The target is the putative protein PTGES3L from Boreoeutheria, possibly a single domain of it.

Target sequence: MERQPARTLWYDRPKYVFMEFCVEDSTDVSVLIEDHRVVFSCRNGDGVELYNEIEFYAKVNSKDSQDKRSGRSITCFVRKWKEKVAWPRLTKEDIKPVWLSVDFDNWRDWEGDDEVELAQVEHYAEDDSDS

Starting binder sequence: SKEKRIDRILKFIKSLIYFNINMLMEKLSSESPKERYEKVMKVLKKLIEEYLDEFLEFAKKKGIDLDKAIYKFLKEMIGLIKMFERKLKQ

All structures and effects described here are computational predictions for the binding interface, not measurements.

## Mutant 1

The binder mutations are L24→Q in helix 1 and E57→F in helix 2. The starting design, which serves as the baseline, has no reliable pose on the target, so neither residue has assignable contacts. Versus the baseline, the mutant is predicted to bind worse. Its pose is also uncertain, and no contact explains the decline.

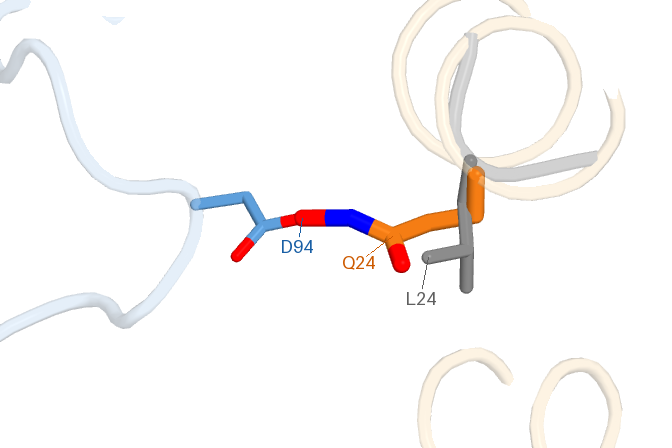
L24→Q near target D94, with the old binder overlaid on the new pose (old side chain gray, new orange, target residues blue). In every panel, a dashed line is a polar contact in that particular model; the text goes by what most predictions agree on, which may be fewer bonds.

## Mutant 2

R8→A shortens a basic side chain in helix 1, and E54→M removes an acid from helix 2; neither original has a known partner. The mutant is expected to bind less tightly than the baseline. It too lacks a dependable pose, leaving the cause open.

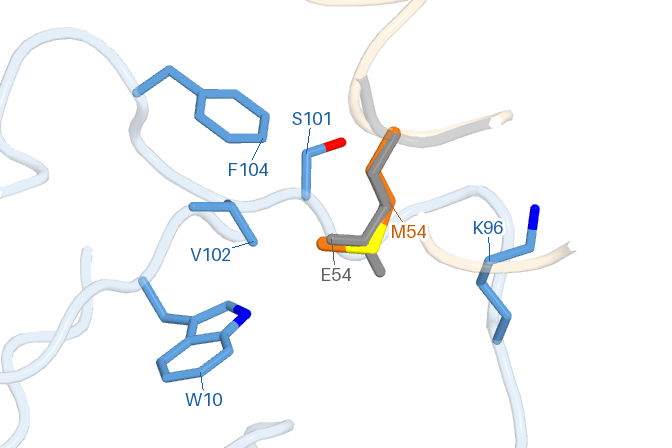
E54→M near target K96, S101 and V102, with the old binder overlaid on the new pose.

## Mutant 3

R8→L and K62→E replace two positive charges, of unknown contacts, with a hydrophobic group and an acid. Following these mutations, predicted binding is reduced. The binder still cannot be placed with confidence.

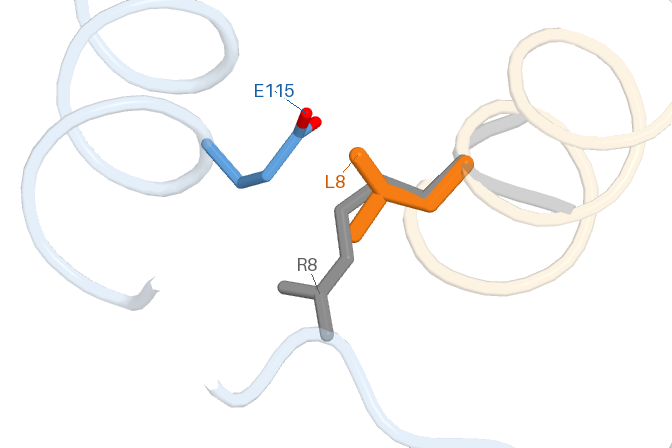
R8→L near target E115, with the old binder overlaid on the new pose.

## Mutant 4

Y51→L and K61→H alter two helix 2 residues whose partners are undefined. The predicted effect on binding is negative. No settled interface emerges to show why.

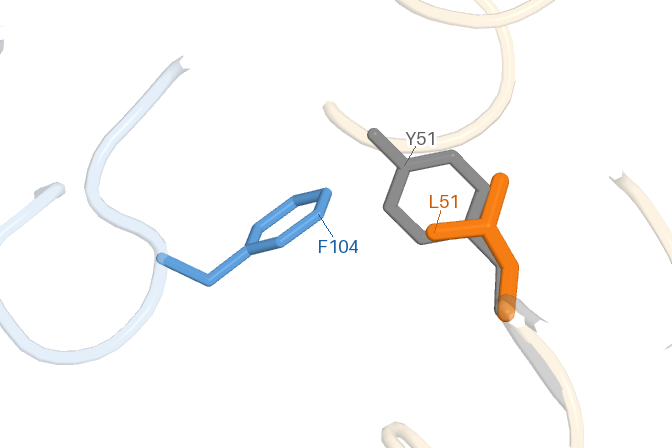
Y51→L near target F104, with the old binder overlaid on the new pose.

## Mutant 5

L16→F and L24→R exchange two helix 1 leucines, neither with established contacts, for an aromatic ring and a positive charge. Versus the baseline, the mutant binds worse in the model. Its placement remains unresolved.

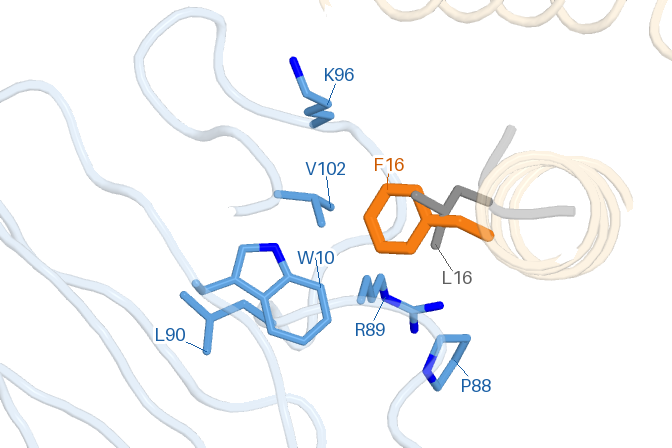
L16→F near target W10, P88 and R89.

## Mutant 6

R5→A truncates an arginine early in helix 1, while K61→R keeps a positive charge in helix 2. Neither starting residue has a defined partner. The mutant is expected to bind less tightly than the baseline. Without a credible pose, the loss cannot be traced to either site.

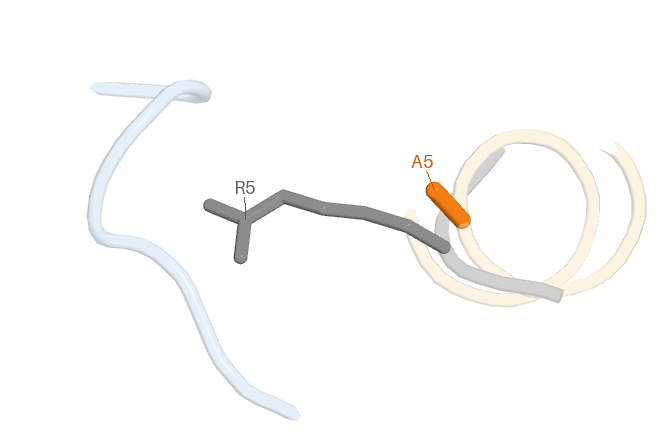
R5→A, with the old binder overlaid on the new pose and no target residue close enough to draw.

## Mutant 7

M23→Y adds a ring to helix 1, and L47→E adds an acid to helix 2, both at positions with unknown contacts. With this pair, computed binding is reduced. The docking is again too uncertain to interpret.

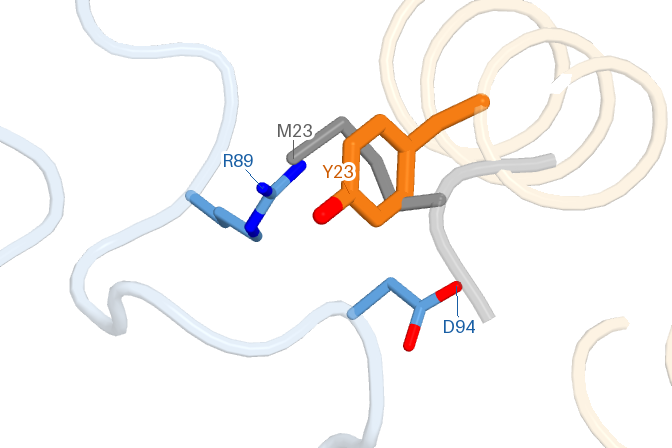
M23→Y near target R89 and D94.

## Mutant 8

R5→L removes a charge and L47→V trims a hydrophobic side chain, neither with an identified partner. The predicted binding outlook is unfavorable. The pose stays ambiguous, and the starting design remains the baseline.

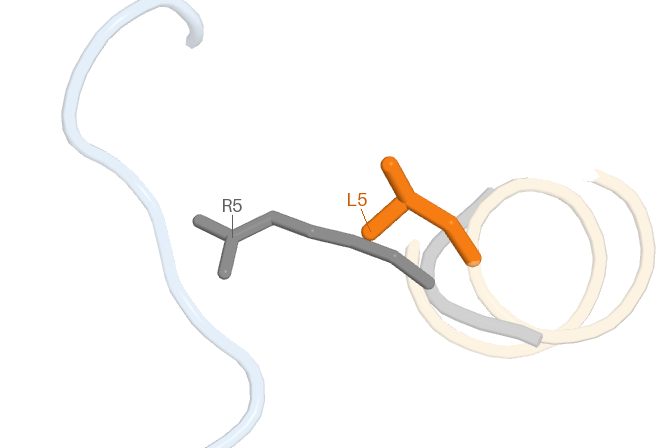
R5→L, with the old binder overlaid on the new pose and no target residue within drawing range.

## Mutant 9

F19→V in helix 1 and F58→Y in helix 2 replace two phenylalanines without assignable contacts. Versus the baseline, the mutant is predicted to bind far better, and both mutations are carried forward.

A defined pose now appears, with V19 resting against target P88 and Y58 against target F104 and D105. The compact valine may fit the proline-containing loop more easily, while tyrosine offers a ring for F104 and a polar tip suited to the neighborhood of an aspartate. Their separate contributions are unknown.

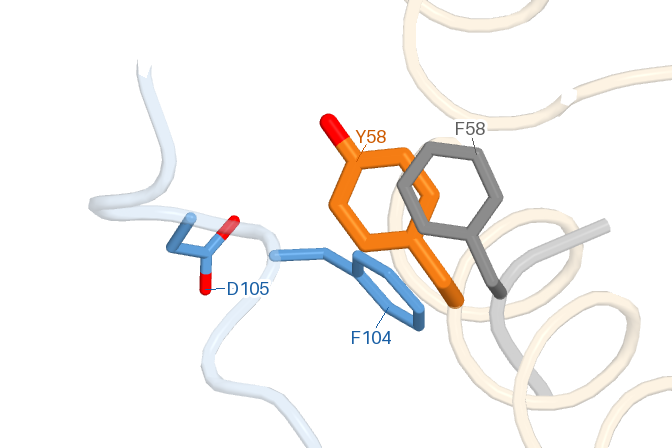
F58→Y beside target F104 and D105.

## Mutant 10

F12→M replaces a helix 1 ring that lies against target F104 and W107. E50→F replaces a helix 2 acid that only grazes target K96. The mutant is expected to bind far less tightly than the baseline.

The defined pose is lost. A bulky, nonpolar ring may be a poor neighbor for the charged end of K96, though altered packing at position 12 could also contribute.

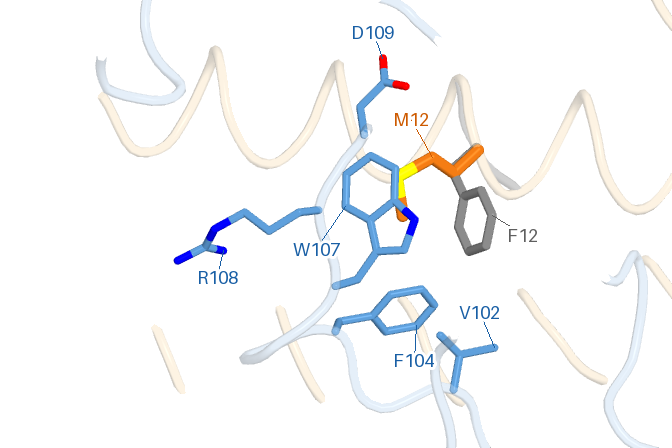
F12→M near target F104 and W107, with the mutant overlaid on the earlier design's pose.

## Mutant 11

S1→Q changes the binder's first residue, which has no persistent target contact. R5→V replaces an arginine that hydrogen-bonds to the backbone of target F104 and W107 and lies against W107, although it sits near the like charge of target R108. Following these mutations, predicted binding is reduced.

Neither new residue engages the target steadily. Binder R8 also loses W107, while E50 gains packing against target K96. Valine's side chain cannot hydrogen-bond, so the arginine's grip on this loop probably outweighs any repulsion from R108.

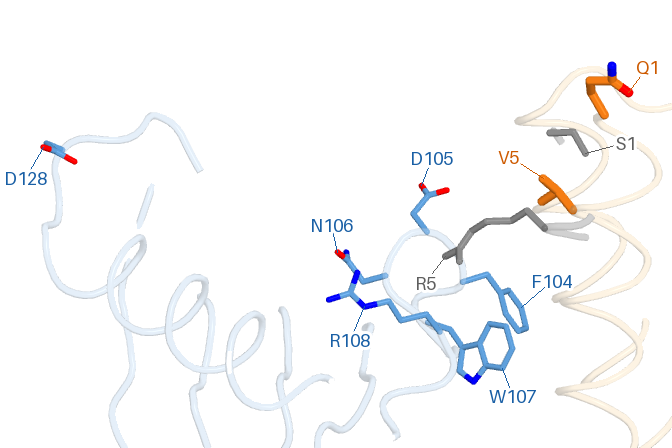
R5→V and S1→Q, shown with target F104, W107 and R108.

## Mutant 12

Y58→F removes the hydroxyl from the ring that contacts target F104 and D105, and K62→L removes a lysine salt-bridged to D105. The predicted effect on binding is strongly negative.

The mutant has no reliable pose. Both mutations strip polar groups from around D105, plausibly leaving its charge in an unfavorably greasy setting, but neither can be blamed alone.

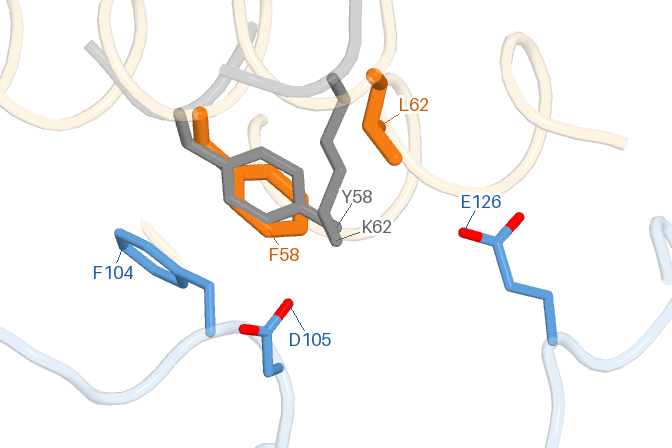
Y58→F and K62→L near target F104 and D105.

## Mutant 13

R8→N and I9→Q alter adjacent helix 1 residues. R8 leans on target W107, and I9 contacts both W107 and F104. Versus the baseline, the mutant is predicted to bind far worse.

The binder can no longer be placed reliably. Polar amides likely cover these aromatic rings less well than isoleucine and the long stem of arginine do.

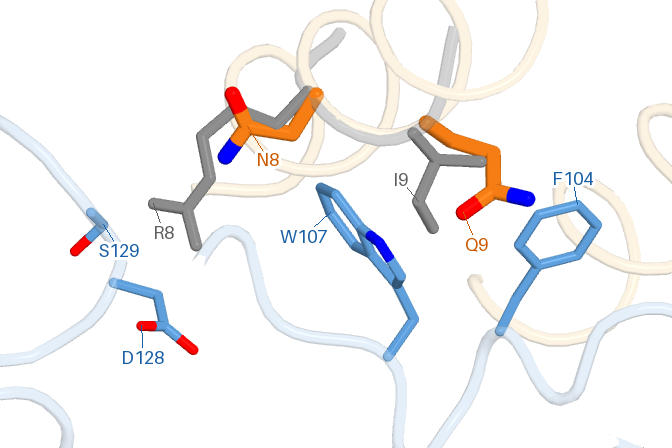
R8→N and I9→Q near target F104 and W107, with the mutant overlaid on the earlier design's pose.

## Mutant 14

E50→S shortens the acid that skims target K96, and M83→L changes a helix 3 residue with no lasting target contact. The mutant is expected to bind far more tightly, and it becomes the baseline.

S50 both hydrogen-bonds to and packs against K96, while L83 makes no steady contact. A small polar side chain may let the lysine approach more closely than glutamate or phenylalanine does. An indirect benefit from L83, through the binder's fold, cannot be excluded.

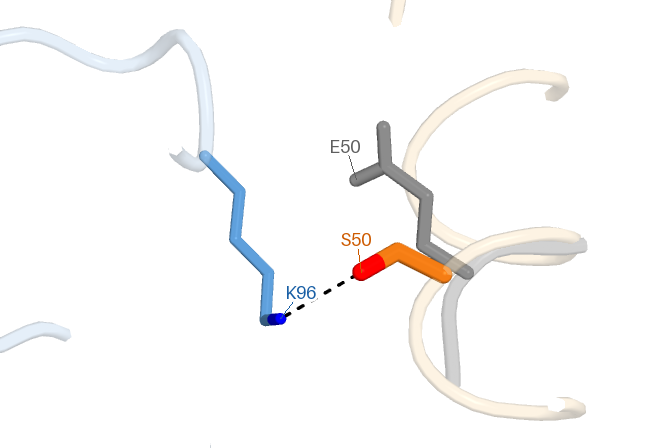
E50→S beside target K96.

## Mutant 15

F12→V shrinks the side chain lying against target F104 and W107. E54→N replaces an acid that salt-bridges to target K96, packs against S101 and hydrogen-bonds to the V102 backbone. Following these mutations, predicted binding is essentially unaltered, and the baseline is retained.

The pose shifts. V12 keeps only W107, while N54 hydrogen-bonds to K96 and the target V98 backbone and still contacts S101. Binder L16, M23 and K46 gain target W107, P88 and I95, respectively, whereas R5 loses its backbone hydrogen bonds and R8 loses W107. These gains and losses appear to cancel.

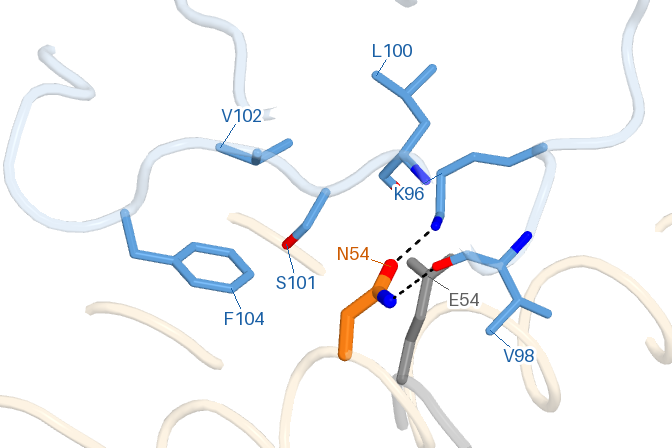
E54→N near target K96, V98, S101 and V102.

## Mutant 16

F12→Y adds a hydroxyl to the ring contacting target F104 and W107, and K61→R replaces a lysine salt-bridged to target D105. The predicted binding outlook is positive, and both mutations enter the baseline.

Y12 packs against W107 alone, and R61 preserves the salt bridge. Arginine's broad charged group may pair better with the aspartate here, but the contacts do not clearly explain the gain. K61→R also appears in mutant 6, which fares worse, although with another partner mutation and no settled pose.

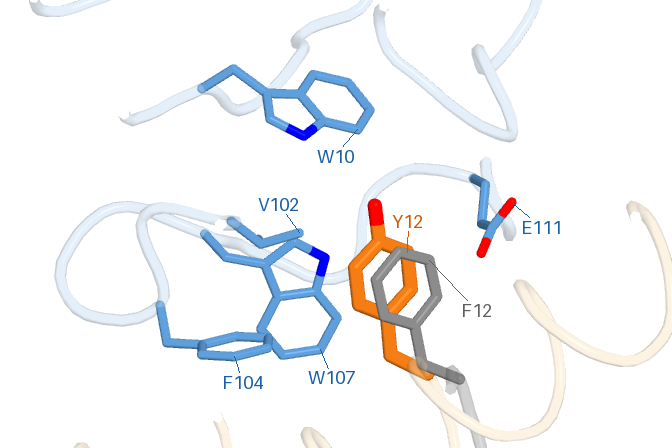
F12→Y near target F104 and W107.

## Mutant 17

S15→T in helix 1 and K39→S in helix 2 change residues that make no consistent target contact. Versus the baseline, the mutant is predicted to bind about equally well, and neither mutation is kept. T15 just brushes target L118 and S39 remains unengaged, consistent with both lying outside the main interface.

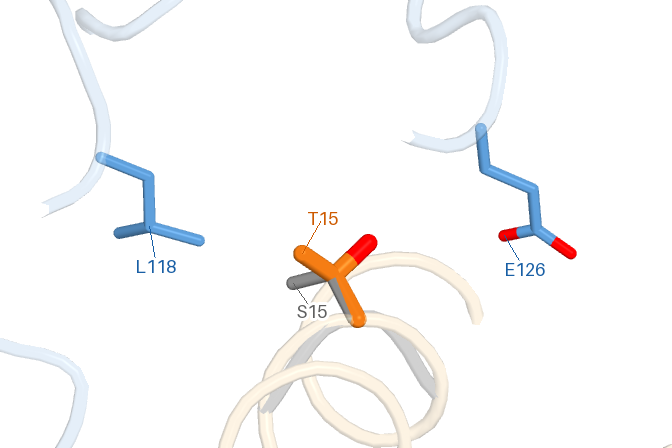
S15→T near target L118 and E126, with the old binder overlaid on the new pose.

## Final design and target preferences

The best design is mutant 16, which carries F12→Y, F19→V, E50→S, F58→Y, K61→R and M83→L. It has a confidently modelled interface and is predicted to bind far better than the start.

Final binder sequence: SKEKRIDRILKYIKSLIYVNINMLMEKLSSESPKERYEKVMKVLKKLIESYLDEFLEYAKRKGIDLDKAIYKFLKEMIGLIKLFERKLKQ

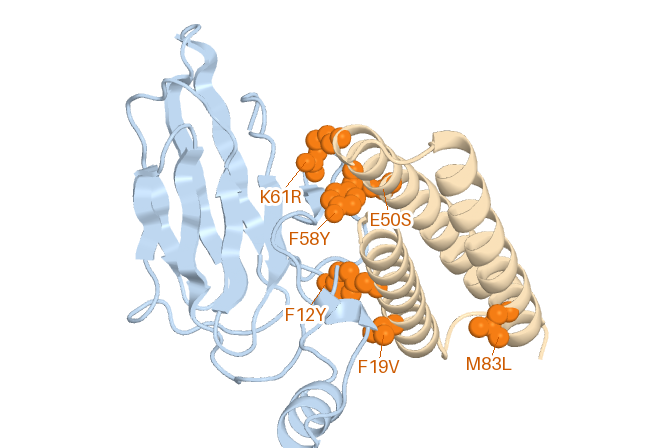
The final complex, with the target pale blue, the binder pale orange and side chains that differ from the start as orange spheres.

The predictions favor covering target F104 and W107 with hydrophobic surface, supplied by binder I9, Y12, I13, Y58 and the stem of R8, while R5 hydrogen-bonds to the same loop's backbone. Position 12 need not be aromatic, since valine is tolerated alongside E54→N. Target D105 appears to prefer polar and basic neighbors, namely Y58, R61 and K62. At target K96, the models favor a small hydrogen-bonding residue at binder position 50 and an acid or amide at 54, with binder L47 and Y51 providing packing.

Binder L16 and V19 cover target P88, and N20 hydrogen-bonds to its backbone and to target R89. Binder M23 meets target Y57, and binder K27 and E57 form salt bridges with target D94 and R7, respectively, although none of these contacts is tested individually.

Bearing in mind that every mutation is made as part of a pair, the predictions argue against polar amides at binder positions 8 and 9, a short nonpolar residue at 5, a bulky ring at 50, and removing the polar groups at 58 and 62 together.